Side chains at the interface of a minibinder and a DUF4375 protein

A tyrosine stands out on one helix of this target, a DUF4375 domain-containing protein from Comamonadaceae, offering a ring and a hydroxyl in a site rich in threonines and acidic residues. The binder is a 93-residue minibinder. Every complex here is a computed model, and every outcome is predicted rather than measured.

Target: MNEWLLGAPYDHAVACLARAGGDLEALPVEVQTLLVVESAQTMIETGGLAYFYETDFPNNPPYALYVDAYRRIGAEAAAADLEASLNMFPFAEPHLFEPLRQLWLEKLAADPEGAFNRLGTRIAGDETVWVKLQEYVERNADAFRAVSR

Starting binder: MEVIDVTPKEFLQLLRRGPDAVRIAITLDGRTMYAQIGDRVYRVFADPDDPTKSFRSPHPLRRLYRAGFALVGARRAMIGDELMSVFFFRRRR

Predicted complex (target, then binder):
Amino acid sequence: MNEWLLGAPYDHAVACLARAGGDLEALPVEVQTLLVVESAQTMIETGGLAYFYETDFPNNPPYALYVDAYRRIGAEAAAADLEASLNMFPFAEPHLFEPLRQLWLEKLAADPEGAFNRLGTRIAGDETVWVKLQEYVERNADAFRAVSR
Amino acid sequence: MEVIDVTPKEFLQLLRRGPDAVRIAITLDGRTMYAQIGDRVYRVFADPDDPTKSFRSPHPLRRLYRAGFALVGARRAMIGDELMSVFFFRRRR
């Protein structure tokens, strides 16, 4: 199924984030999972890992939260590739240090055919992420039925 | 709803008018960007003189960050018959 426009689950997740003042970690884990996987996969498909790491998501959660979410839906290959890319930063907690993150991102992403960009290409080309995400939402439907609007 | 064609420069001027929210949809081939601002939808080609050109990297999206917008969501969505990358921006408070 490709029709996400009828997918109240994502609209629900965005509304929940707004009500939480952008505090992603305050959301139920199922809502976090949908929001971060769909957002990350969309960003990576659009502009690779360079765009993903360049971008500050609201309150910019730890990147491990994204890795965990990919694993939670069962997208293990993409989760491993994302984790490998995170480990290429030579300092801790790149989500907290944007200037340093941007500096190193420029170096890591400089070669379009380099190891960092190849990880992004593999994640972007992993069609199972969307299938696994849809299956996750369906098996956790109760978490998304709070579309009270 | 009518789609209004704008140049990349005109799009930047729309952002400077200070909207609180912008929804962006980019075709998967990266050639066309749609921006919903309020009740209006604007269309921006990556290069109005060459329809085969794509946006090089998400440069227009980077300008939204620099203009004070925060990304609050990104999703893949069918809009009509076309699958697009959709980005939700809100102005920082």

Initially, the binder's second helix sets Leu61 against target Tyr51 and pairs Arg62 with target Glu54. Its fourth and fifth strands cover target Thr42, Met43 and Thr46. Each mutant is made from, and compared with, the best design so far, which I call the baseline.

The affinity predicted for valine 72 to methionine exceeds that of the baseline. On the fourth strand, valine touches only target Pro58, whereas methionine also reaches Leu17 and Ala18. The longer, flexible side chain probably fills this hydrophobic patch better. The edit is kept.

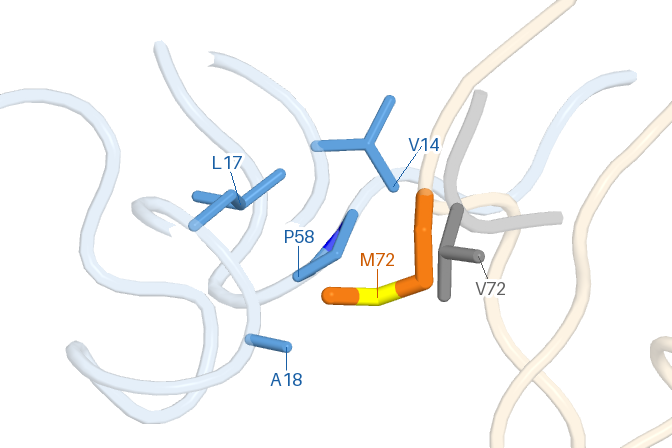
Valine 72 to methionine, with the old side chain gray, the new one orange, and target Val14, Leu17, Ala18 and Pro58 blue. The close-ups each come from a single predicted structure, whose polar contacts are dashed; the discussion ignores those that don't recur across predictions.

Combining leucine 61 to tryptophan, arginine 76 to asparagine and phenylalanine 87 to serine likely disfavors complex formation strongly. The original residues meet target Tyr51, Glu45 and Thr46, respectively. The mutant cannot be placed reliably, so crowding, a lost salt bridge and lost packing are only possible explanations. The baseline stays.

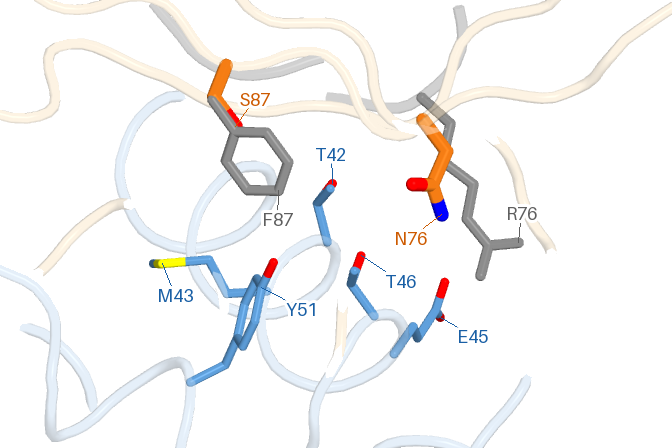
Arginine 76 to asparagine and phenylalanine 87 to serine, overlaid on the earlier pose, with target Glu45, Thr46 and Tyr51.

With proline 58 to leucine, tyrosine 65 to arginine and alanine 74 to serine, the binder is predicted to hold the target far more loosely. In the baseline, the proline rests on target Tyr51, the tyrosine hydrogen-bonds to target Thr55, and the alanine's backbone bonds to target Tyr10 and Ser39. No dependable arrangement emerges to apportion blame, and all three edits are dropped.

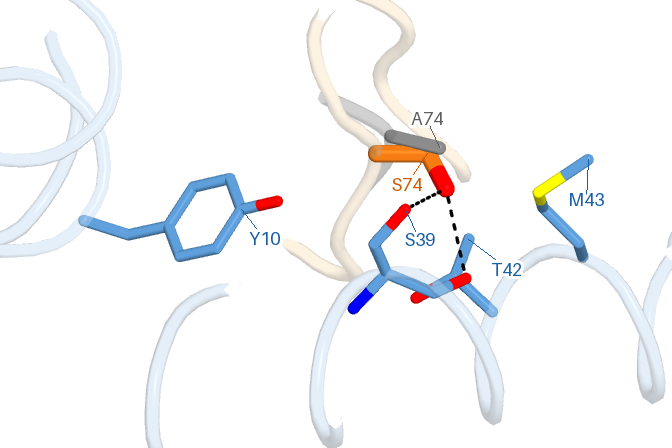
Alanine 74 to serine, with target Tyr10, Ser39, Thr42 and Met43.

Between the baseline and a mutant carrying proline 58 to serine, tyrosine 65 to arginine and methionine 72 to valine, the better predicted binder is the baseline. Serine loses target Tyr51, valine gives up target Leu17 and Ala18, and arginine trades target Thr55 and Asp56 for a salt bridge to Glu98. The binder shifts, and its Arg75 loses a bridge to target Glu38. Undoing the helpful methionine plausibly explains part of the decline.

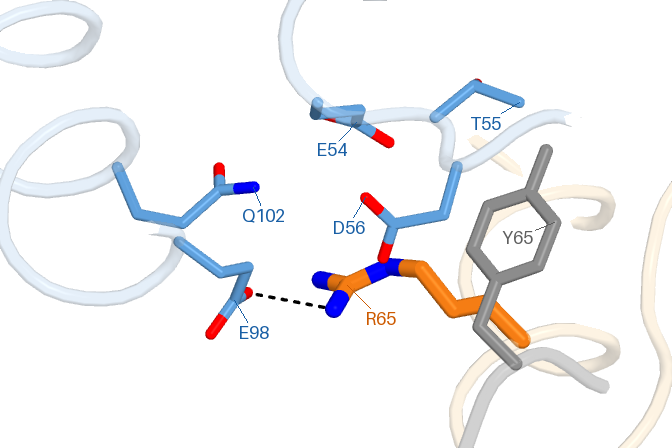
Tyrosine 65 to arginine, with target Glu54, Thr55, Asp56 and Glu98.

The modelled affinity of proline 58 to asparagine trails that of the baseline. This second-helix position stops contacting target Tyr51, and new packing between binder Phe87 and target Met43 does not compensate. Proline's compact, rigid ring may both suit the aromatic surface and steady the helix.

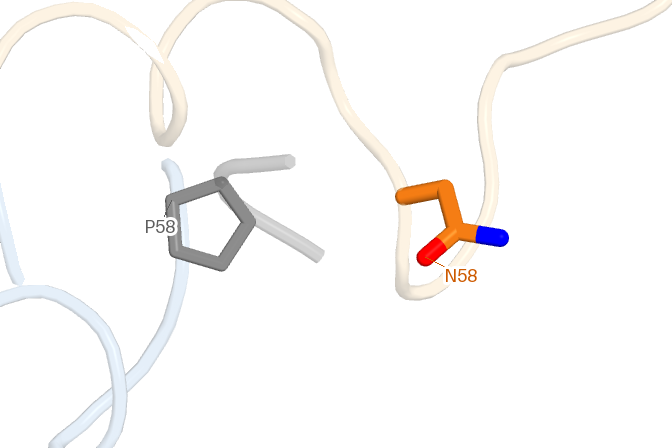
Proline 58 to asparagine, with the old binder overlaid on the new pose and no target residue near enough to draw.

Phenylalanine 87 to lysine likely hinders complex formation severely. The fifth-strand ring lies against target Thr46, while the lysine mutant has no trustworthy placement. Putting a charge where a nonpolar ring packs is probably costly, and a need for that ring would also fit the earlier serine result. Phenylalanine stays.

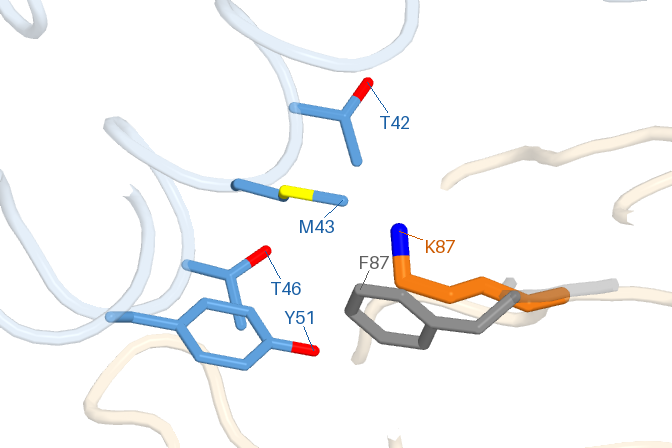
Phenylalanine 87 to lysine, with target Thr42, Met43, Thr46 and Tyr51.

As for tyrosine 65 to phenylalanine, this mutant is expected to bind more loosely. The ring, on the second helix, still lies against target Thr55 and Asp56, but the hydrogen bond to Thr55 disappears with the hydroxyl. That suggests a polar group is useful here, and the edit is discarded.

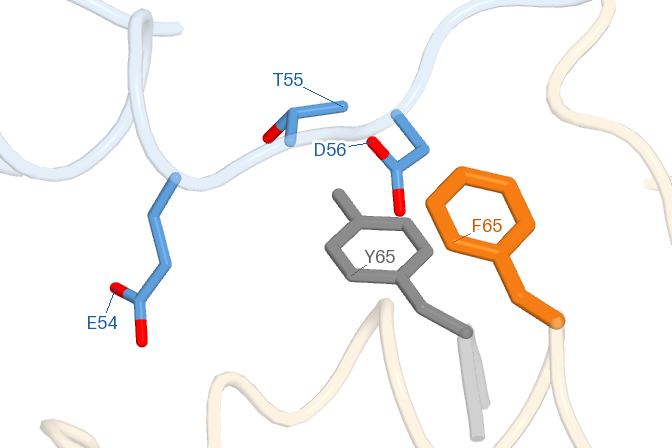
Tyrosine 65 to phenylalanine, with target Glu54, Thr55 and Asp56.

Of the baseline and the proline 60 to histidine mutant, the better predicted binder is the mutant, by a wide margin. This proline has no lasting target contact, and histidine only grazes target Tyr51. In the nearby binder loop, however, the Phe55 backbone now hydrogen-bonds to target Tyr51, while Arg56 settles against target Thr46 and bonds to its backbone. The benefit may be indirect, with the second helix and loop adjusting once this proline is gone. Histidine joins the baseline.

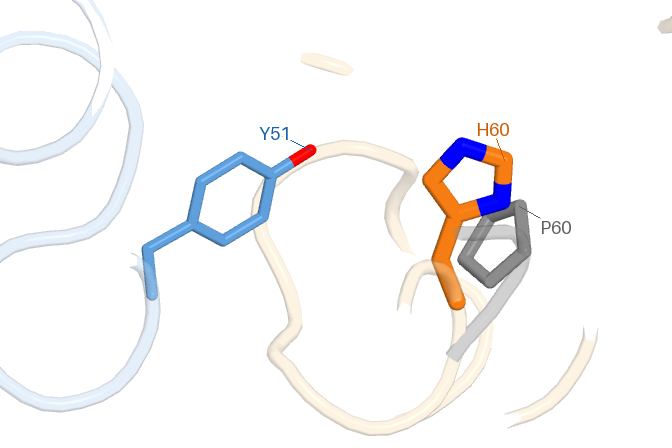
Proline 60 to histidine, with target Tyr51.

The computed affinity with proline 58 to alanine, serine 85 to histidine and phenylalanine 88 to glutamate falls far below the baseline's. Alanine loses proline's packing on target Ala50 and Glu54, and glutamate abandons the fifth strand's hydrophobic contact with target Tyr10 and Val14. Histidine keeps a hydrogen bond to target Thr46 and adds one to Glu45, but the binder shifts and both recently gained loop bonds vanish. The individual effects cannot be separated, and no edit is kept.

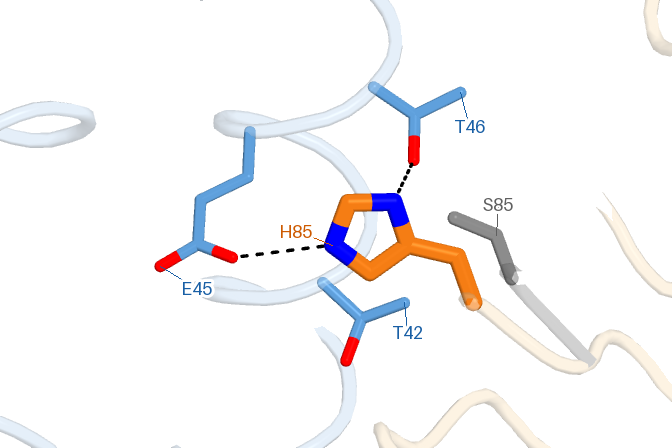
Serine 85 to histidine, with target Thr42, Glu45 and Thr46.

Glutamine 36 to asparagine likely disfavors complex formation. From the second strand, glutamine leans on target Trp4, which asparagine, one methylene shorter, apparently cannot reach. Binder His60 gains a hydrogen bond to target Tyr51, yet the baseline stands.

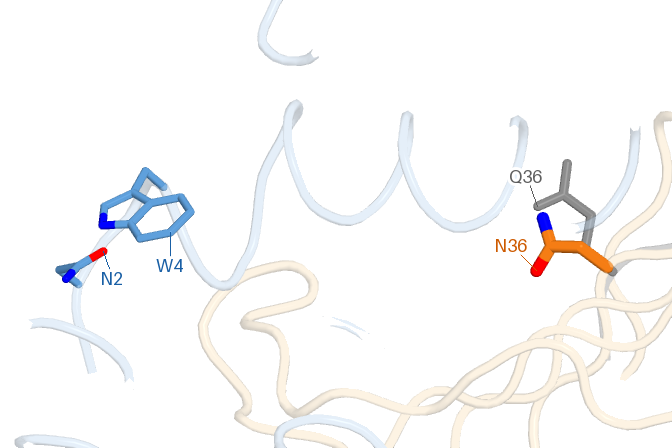
Glutamine 36 to asparagine, with target Asn2 and Trp4.

With tyrosine 34 to methionine, histidine 60 to tryptophan and tyrosine 65 to arginine, the binder is predicted to bind more tightly. Methionine, on the second strand, gives up a faint touch on target Trp4. Tryptophan both packs against target Tyr51 and hydrogen-bonds to it. Arginine exchanges the bond to target Thr55 for one to the Glu54 backbone and forms salt bridges with Glu54 and Glu98, suiting this acidic patch despite target Arg101 nearby. Since the same arginine appears in two losing mutants and never alone, its share is uncertain. All three edits carry forward.

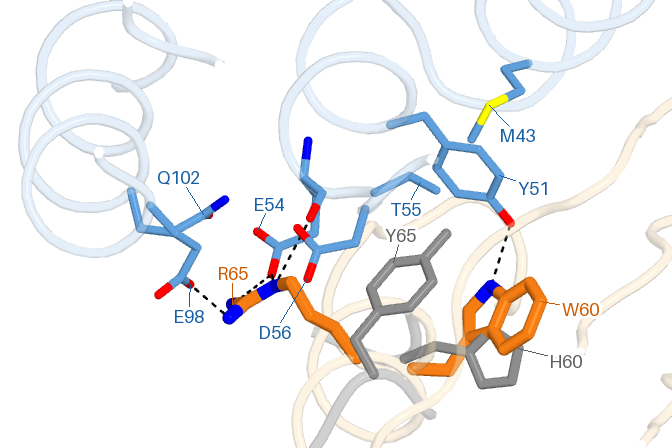
Tyrosine 65 to arginine and histidine 60 to tryptophan, with target Tyr51, Glu54, Asp56, Glu98 and Gln102.

Comparing proline 58 to tyrosine with the baseline, the far better modelled binder is the baseline. Proline nestles among target Ala50, Tyr51 and Glu54, whereas tyrosine finds no stable partner. Binder Phe55 and Trp60 also lose their hydrogen bonds to target Tyr51, suggesting that the bulky replacement disturbs the whole cluster.

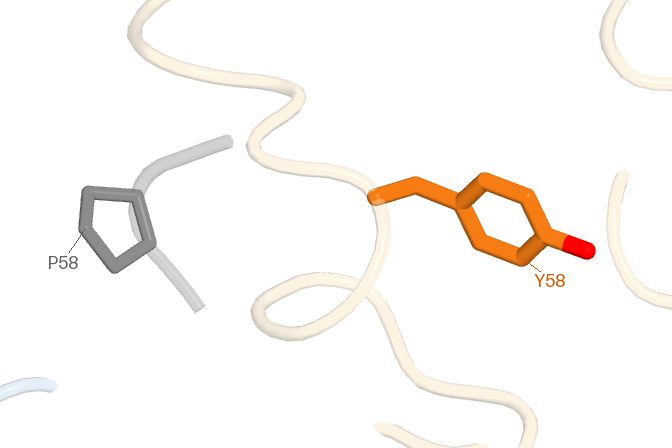
Proline 58 to tyrosine, with the old binder overlaid on the new pose and no target residue near enough to draw.

The predicted affinity of arginine 76 to phenylalanine roughly equals that of the baseline. This fourth-strand position swaps a salt bridge with target Glu45 for packing against Thr42, Glu45 and Trp130. The two kinds of contact may offset each other, and arginine stays.

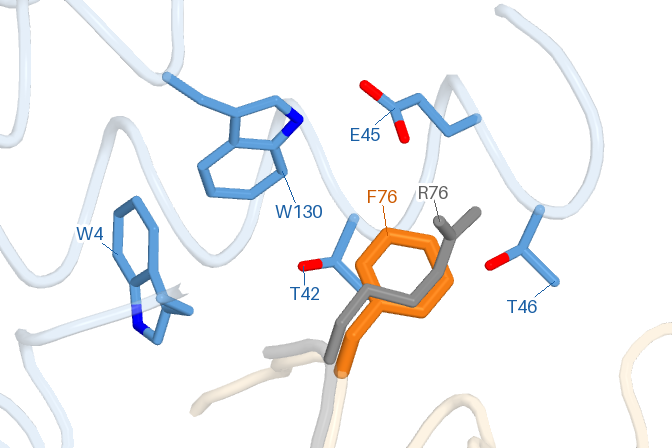
Arginine 76 to phenylalanine, with target Thr42, Glu45 and Trp130.

Together, tryptophan 60 to leucine, methionine 72 to aspartate and arginine 75 to tryptophan likely weigh heavily against complex formation. No credible complex is available to inspect. Chemically, leucine cannot replace the hydrogen bond to target Tyr51, aspartate brings charge to the hydrophobic patch at target Leu17, and tryptophan cannot form arginine's salt bridge with target Asp11. Any could contribute, and none is kept.

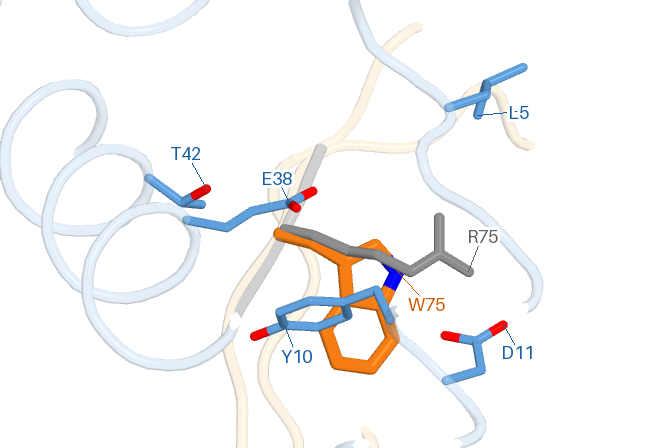
Arginine 75 to tryptophan, overlaid on the earlier pose, with target Tyr10, Asp11 and Glu38.

As for arginine 75 to threonine, this mutant is expected to bind much like the baseline. Threonine preserves the fourth strand's packing on target Tyr10 and Glu38, and trades the Asp11 salt bridge for a hydrogen bond to Glu38. Positive charge seems dispensable here, but with no clear gain the baseline remains.

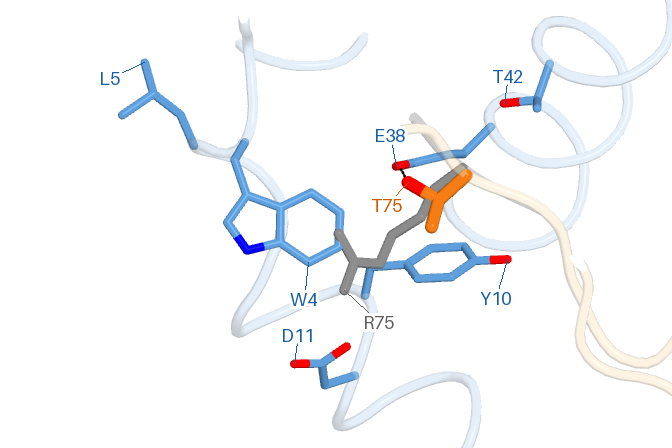
Arginine 75 to threonine, with target Tyr10, Asp11 and Glu38.

The best design overall carries tyrosine 34 to methionine, proline 60 to tryptophan, tyrosine 65 to arginine and valine 72 to methionine. Its interface is confidently modelled, and it is predicted to bind far better than the start.

Final binder: MEVIDVTPKEFLQLLRRGPDAVRIAITLDGRTMMAQIGDRVYRVFADPDDPTKSFRSPHWLRRLRRAGFALMGARRAMIGDELMSVFFFRRRR

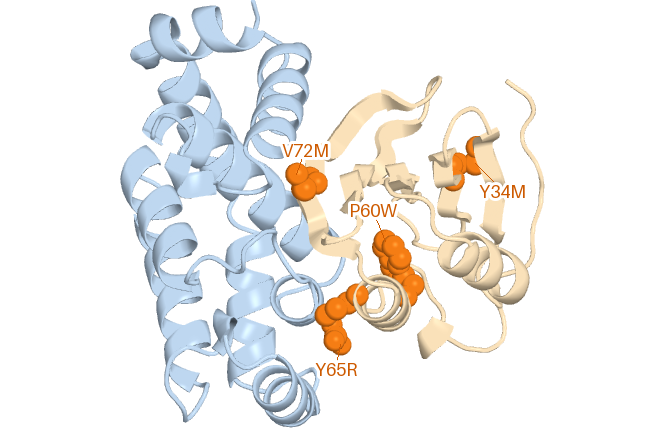
The final complex, with the target pale blue, the binder pale orange, and side chains that differ from the start as orange spheres.

The predictions favor a binder that surrounds target Tyr51, with proline at 58, tryptophan or histidine rather than proline at 60, and a neighboring loop positioned to hydrogen-bond. At binder position 65 they favor polar contacts, from tyrosine or, alongside Met34 and Trp60, from an arginine reaching the target's glutamates.

Along the binder's strands, they favor a long hydrophobic side chain at 72, phenylalanine at 87 and glutamine's reach at 36. Positions 75 and 76 can each lose their charge when other contacts replace it. The edits to avoid are replacing binder Pro58, putting lysine at 87, stripping the hydroxyl from Tyr65 and shortening Gln36. Acidic residues at 72 or 88 also look unfavorable, though that evidence comes only from combined edits.